Scientist: The target is a BglG family transcription antiterminator from Lactobacillaceae: MTIEKVINNNIVISRDEHQNELILMGRGLGFKAKRGAVIDMSKVEKIFRADSSEKLQQLSVLLNDITLEELEAASQILTQAKQILGECLSENELIALSDHIHNAIVRQNKGIALKNNLLWDIKRFYPQEFALGKLGLTLIAEKTGVKLDEDEAGFIALHLVEANMEKKVDDVDGMTRFIQEVIQILKYACRQEIDENSAYYYRFITHLKYLAQRVFKADLKDGQDEVMAKLVQKQYPTAYSHAKKVIDFIQQQYNCKLSADEYMYLTLHIEKLIRNTDHG

The starting design is a 68-residue minibinder: GDDDDNIVTPLLMAKFEIAVNAFVDQFYQIEDSGVSDDDAERQIRGLMRVLNLKRPQLKAEDRERRRQ

This is the structural model for those sequences.
């Protein structure tokens, strides 16, 4: 196998004899390496097969900033999660967890604390995942030298809770139409310009991508807490009104039923978006 | 198993408000924290699951309190 692209000192892209694209990871694997060089397979510690060239491109961007130590910590956390929780976690989850760990370390090195307001509830409702989160802190400290606190064990636990919920969208054009339609309804409902260059807009678009996946896969869960959704409505009546128009459109257009959870989540995103558009 | 199963007392409503406010505060903290867009989505969705489990727990605790 030969190097097709160097991502960083520890990560390279190659192809096998069948033209399958591979991400190869190992300490020093990319150091002073060039396209066309023969890969030292004795240094290869992990191999990922990319599902498509588009997926490979996305992973390449994310992997550029992630260290080998962060990937090793994430890999060992997921190995333990497989043993304890019994379900196989996807390779996409390794990259996502590595990115999460990287961002947690960046915040820690800046002295920025991200508190976990629901930490006690996570311990209560997801004790196995929380135990894995605490093991994760130990593995992160061992591999990276960075000590993260118990709030991060809670966030790692949530990551594991979501890990088997991978949703694949096979209809990219359908997803694009879904997002465009929702944005049009929201712009009409808000009667104001939405700043499409803001970080809040990109967060909203990302949320819509995940919502589209749930709609297209018919994987819509029954979060039936109308009382708690009404509390959010009371706090954010304008954003809720906009969210309702968006949800009514989605339900009619895609012949589906969205839960109270989707109302709450959309309301909060819309509130963040409309509040910060005026502050530009 | 009683008609009491659907009662929302003033105390239960206050506990719901505390739980929702904790979730909303966490949403804003995550949104402002510099985490990636995909990571934010995953964390917030996990927190929604925790909130959904907390609701029936609070209802059950309130039902037990009223029966004392």
């Amino acid at each position: 196998m030969t190097i097709e692209k160097v991502i960083n000192n520890n990560i390279v892209i190659s192809r096998d004899e069948h033209q399958n694209e591979l991400i190869l990871m190992g300490r020093g694997l990319g150091f002073k390496a060039k396209r066309g060089a023969v890969i030292d397979m004795s240094k290869v510690e992990k191999i990922f097969r990319a599902d498509s060239s588009e997926k490979l491109q996305q992973l390449s961007v994310l992997l550029n900033d992630i260290t080998l130590e962060e990937l090793e910590a994430a890999s060992q956390i997921l190995t333990q999660a497989k043993q304890i929780l019994g379900e196989c976690l996807s390779e996409n989850e390794l990259i996502a967890l590595s990115d999460h760990i990287h961002n947690a370390i960046v915040r820690q090195n800046k002295g920025i604390a991200l508190k976990n307001n629901l930490l006690w509830d996570i311990k209560r409702f997801y004790p196995q995942e929380f135990a894995l989160g605490k093991l994760g802190l130990t593995l992160i400290a061992e591999k990276t030298g960075v000590k993260l606190d118990e709030d991060e064990a809670g966030f790692i636990a949530l990551h594991l809770v979501e890990a088997n919920m991978e949703k694949k969208v096979d209809d990219v054009d359908g997803m694009t139409r879904f997002i465009q339609e929702v944005i049009q309804i929201l712009k009409y409902a808000c009667r104001q310009e939405i700043d499409e260059n803001s970080a809040y807009y990109y967060r909203f678009i990302t949320h819509l991508k995940y919502l589209a996946q749930r709609v297209f896969k018919a994987d819509l869960k029954d979060g039936q807490d109308e009382v708690m959704a009404k509390l959010v409505q009371k706090q954010y009546p304008t954003a809720y009104s906009h969210a309702k128009k968006v949800i009514d459109f989605i339900q009619q257009q895609y012949n589906c039923k969205l839960s109270a959870d989707e109302y709450m989540y959309l309301t909060l995103h819309i509130e963040k978006l409309i509040r910060n558009t005026d502050h530009g | 198993g009683d008609d009491d199963d659907n009662i929302v007392t003033p105390l239960l409503m206050a506990k719901f408000e505390i739980a929702v406010n904790a979730f909303v505060d966490q949403f804003y903290q995550i949104e402002d924290s510099g985490v990636s867009d995909d990571d934010a989505e995953r964390q917030i969705r996990g927190l929604m699951r925790v909130l959904n489990l907390k609701r029936p727990q609070l209802k059950a605790e309130d039902r037990e309190r009223r029966r004392q």

Where does it sit?

Colleague: On a mostly helical surface. Binder helix 1 lies along the target's hydrophobic M228, L231 and L268, while helix 2 runs from its R203 past E162 to F125. All structures and binding changes here are computed, not measured. Each mutant is compared with the parent, the best design so far.

Scientist: Might R45K be expected to bind more poorly?

Colleague: Yes, poorer binding is expected. R45, in helix 2, packs against the target's E162 and R214 and forms a salt bridge with its E262. Lysine keeps the charge but yields no reliable pose, so arginine's reach or broad guanidinium group may matter.

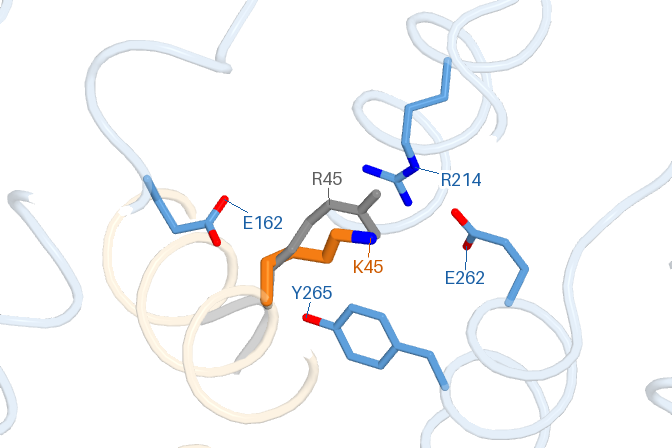
R45K by target E162, R214, E262 and Y265, with the old side chain gray, the new orange and target residues blue. These views use one predicted model apiece and draw its polar contacts as dashes; some don't hold up in repeat predictions, and the text doesn't count them.

Scientist: How would D37S/L53A change the interaction?

Colleague: It is predicted to strengthen it, making this the parent. In helix 2, S37 gives up aspartate's salt bridge to target R203 but packs against R203 and T206. A53 keeps leucine's contact with target F125 and loses Y126. These contacts don't explain the gain, and neither substitution can be credited alone.

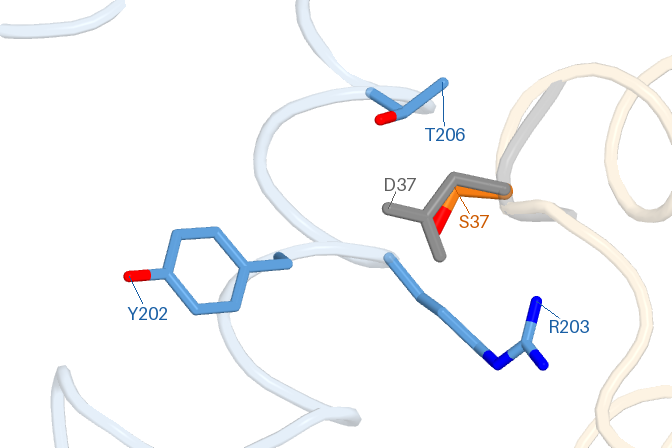
D37S beside target Y202, R203 and T206.

Scientist: Does Y28N leave binding unchanged?

Colleague: No, predicted binding goes up, and N28 is carried forward. The helix 1 tyrosine rests on target K272, which asparagine only grazes. Removing the ring may let the binder settle differently, since its E41 and M48 gain packing.

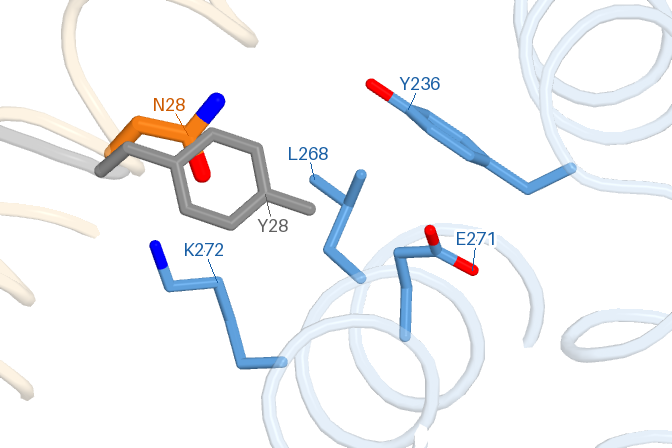
Y28N near target Y236, L268, E271 and K272.

Scientist: Does R42H/A53D gain or lose affinity?

Colleague: Neither; predicted affinity is conserved, so the parent stays. In helix 2, H42 keeps contact with target H159 but loses arginine's salt bridge to E93. D53 stays on target F125 and adds a hydrogen bond to Y126. The effects could cancel, or both be small.

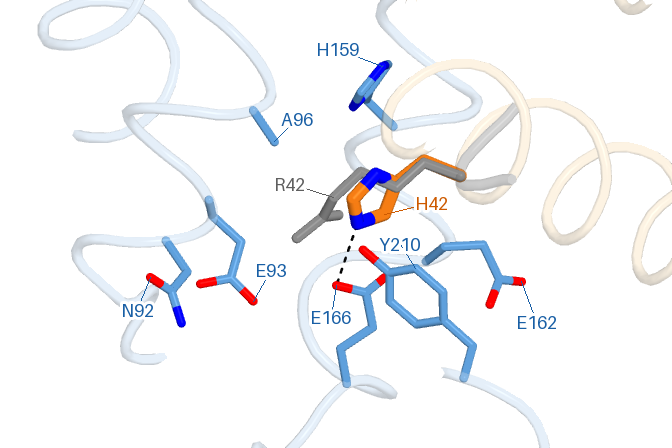
R42H with target residues including E93, A96 and H159.

Scientist: Does A19M bind more tightly than the parent?

Colleague: No, about as tightly in the model. Methionine packs against target M228, which the helix 1 alanine hardly reaches. Binder F16 and V20 already cover that residue, perhaps leaving little to gain.

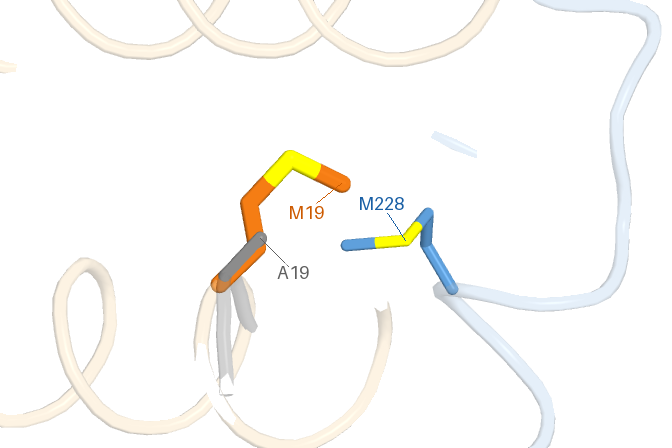
A19M next to target M228.

Scientist: Sort V20F: stronger binder, weaker binder or no change?

Colleague: No change is predicted. Phenylalanine keeps valine's contacts with target M228 and L231 and adds V232 and M264. But its helix 1 neighbours M13 and N21 lose contacts, which may offset that.

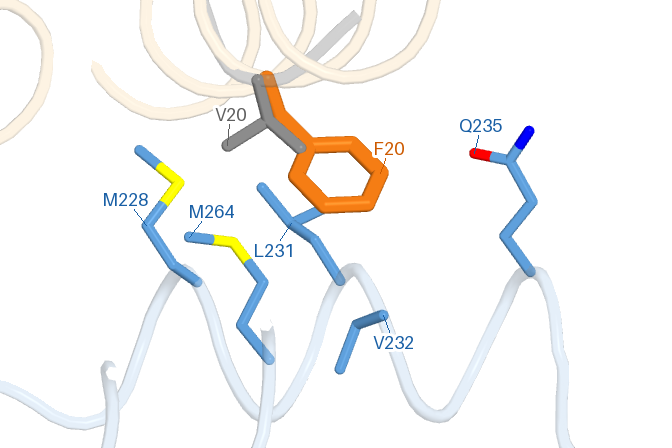
V20F by target M228, L231, V232, Q235 and M264, with the old binder laid onto the new pose.

Scientist: Might Q57M be expected to bind more poorly?

Colleague: No; binding should be similar. Either side chain lies against target R124 and F125, suggesting that glutamine's amide contributes little this far along helix 2.

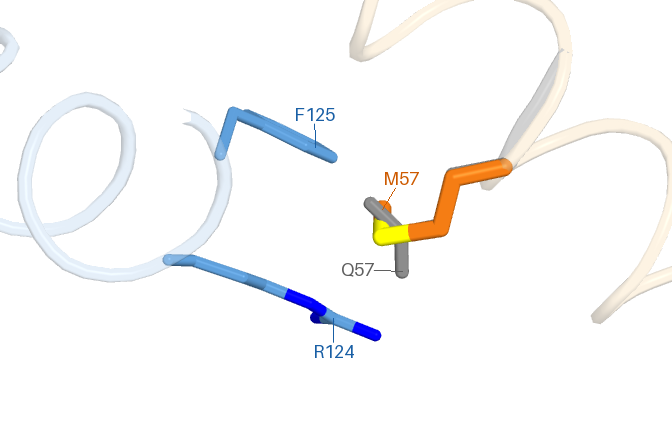
Q57M against target R124 and F125.

Scientist: How would K54Y change the interaction?

Colleague: It would weaken it greatly, by prediction. The helix 2 lysine packs against target D121 and F125, with a salt bridge to D121. Tyrosine keeps the packing and hydrogen-bonds to D121 instead. Binder M13, N21 and R55 lose contacts, so the rigid ring may shift the binder.

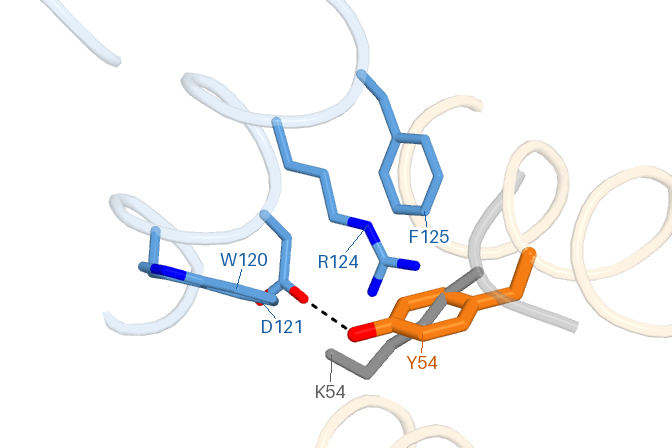
K54Y among target W120, D121, R124 and F125.

Scientist: Does E31M leave binding unchanged?

Colleague: No, computed binding goes up, and this becomes the parent. The helix 1 glutamate contacts only target R203, and in its parent forms no salt bridge there. Methionine packs against target Y200, R203, H269 and K272. A flexible, nonpolar side chain probably suits those rings and long aliphatic stems better than a carboxylate.

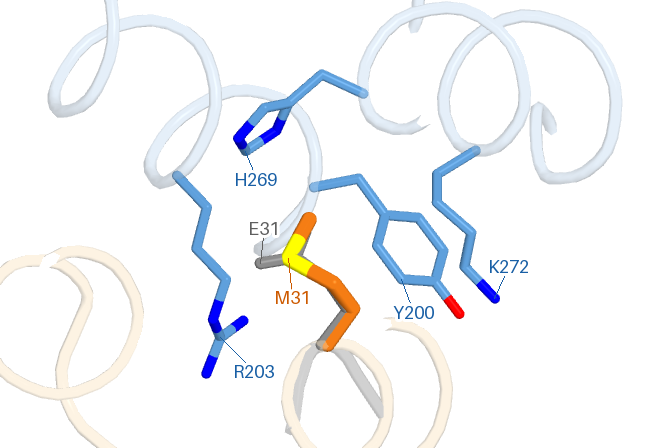
E31M among target Y200, R203, H269 and K272.

Scientist: Does R45M gain or lose affinity?

Colleague: It loses predicted affinity. In this parent, R45 forms a salt bridge with target E162, despite lying near the like-charged R214. Methionine packs against target E162 and Y265 but cannot pair charges. Since lysine also fares worse, the preference seems to be for arginine itself.

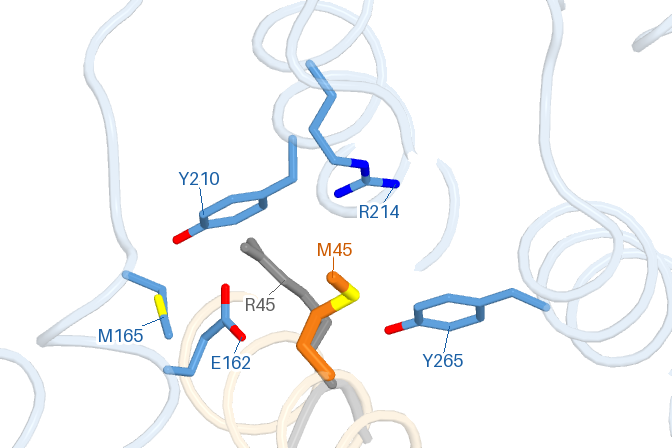
R45M near target E162, M165, Y210, R214 and Y265.

Scientist: Does D25E bind more tightly?

Colleague: No, just as tightly in the prediction. Both acids only brush target N117 from helix 1, so the extra length finds no new partner.

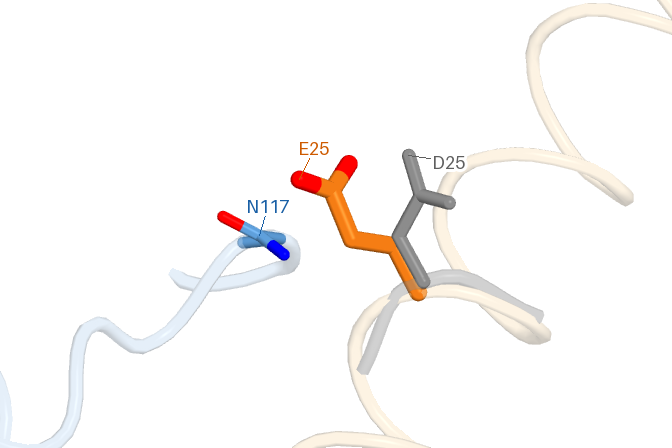
D25E near target N117.

Scientist: Which bin for Q26S/S37H: stronger, weaker or no change?

Colleague: A far weaker predicted binder, with no dependable pose. In the parent, Q26 in helix 1 hydrogen-bonds to the target's backbone at K115 and N117 and packs against N116, N117 and F155. Serine may be too short for that, or histidine may crowd target R203 and T206, where S37 sits. The pair can't be separated.

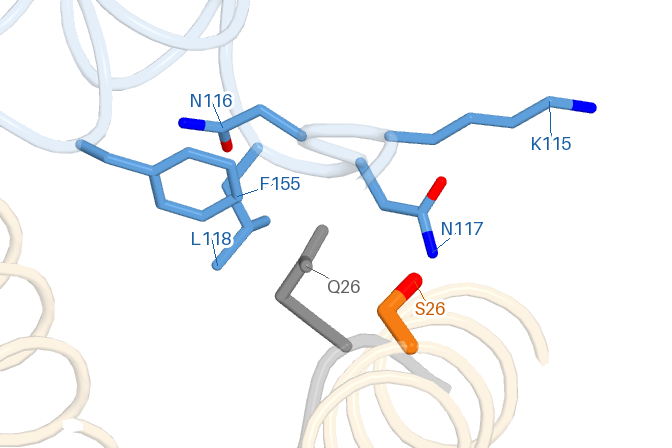
Q26S by target K115, N116, N117, L118 and F155, with the mutant laid onto the parent's pose.

Scientist: Might D32I be expected to bind more poorly?

Colleague: No; binding should be similar. At the end of helix 1, aspartate hydrogen-bonds to target Y200 and forms a salt bridge with K272. Isoleucine simply packs against Y200, so those polar links appear replaceable.

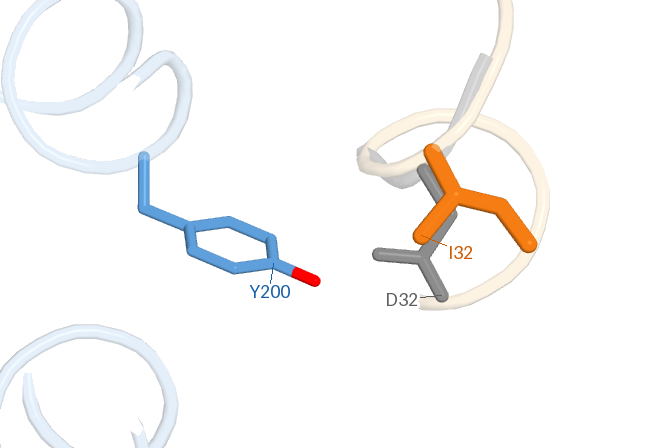
D32I beside target Y200, with the old binder laid onto the new pose.

Scientist: How would F27N/D32E change the interaction?

Colleague: It is predicted to weaken it sharply. F27, in helix 1, packs against target L268 and H269; asparagine retains only L268, and binder M31 also loses packing. E32 preserves aspartate's links to target Y200 and K272. Since position 32 also tolerates isoleucine, the lost ring is the likelier cause, though it isn't isolated.

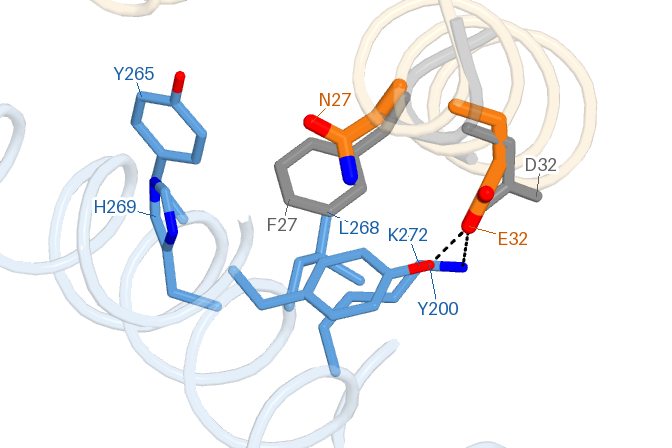
F27N/D32E with target Y200, Y265, L268, H269 and K272.

Scientist: Does E41Q leave binding unchanged?

Colleague: Yes, essentially unchanged in the model. The helix 2 glutamate hydrogen-bonds to target H207 and packs against H207 and Y210. Glutamine loses the bond and packs against T206 and H207, so the charge seems dispensable.

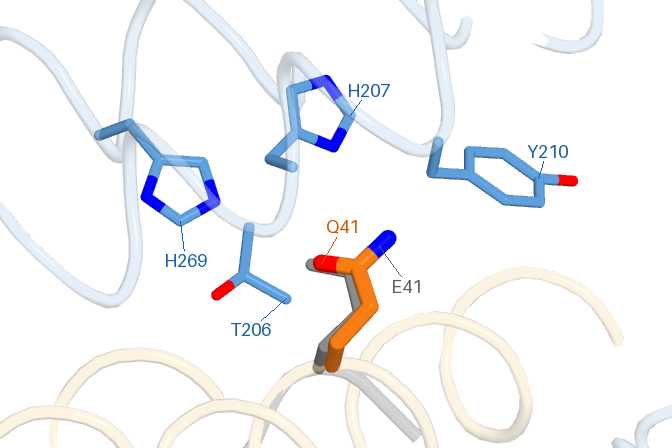
E41Q by target T206, H207, Y210 and H269.

Scientist: Does K54A gain or lose affinity?

Colleague: Neither; predicted affinity holds, although alanine gives up the salt bridge to target D121 and makes no lasting contact. That suggests tyrosine's penalty comes from its bulk rather than the missing charge.

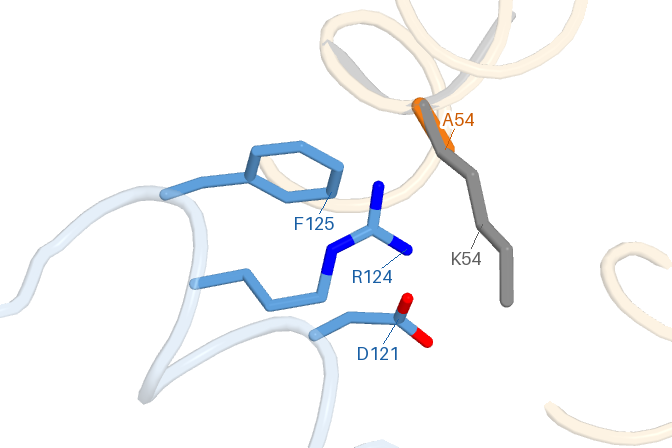
K54A near target D121, R124 and F125.

Scientist: Which design comes out best overall?

Colleague: The one carrying Y28N/E31M/D37S/L53A, predicted to bind far better than the start, with a confidently modelled interface: GDDDDNIVTPLLMAKFEIAVNAFVDQFNQIMDSGVSSDDAERQIRGLMRVLNAKRPQLKAEDRERRRQ

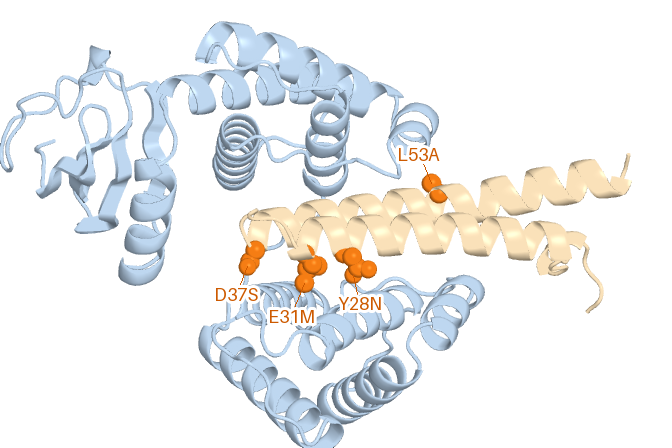
The final complex, with the target pale blue, the binder pale orange and side chains that differ from the start as orange spheres.

Scientist: So what does this target want from a binder?

Colleague: The predictions favor a hydrophobic face on helix 1, with M13, F16, V20, F23 and V24 covering the target from V227 to L268, though only V20 among them is varied. They favor methionine at binder position 31, against target Y200, R203, H269 and K272, and asparagine over tyrosine at 28. Arginine at 45, facing target E162, beats both lysine and methionine.

On evidence from paired substitutions only, they also favor the ring of F27, the backbone-reaching amide of Q26, and small residues at 37 and 53. Binder positions 19, 20, 25, 32, 41 and 57 tolerate the changes tried, without benefit. Avoid a bulky ring at 54, and don't judge a design by its contacts alone: extra packing at 19 or 20 brings no predicted gain, and dropping the salt bridge at 32 or 54 brings no predicted loss.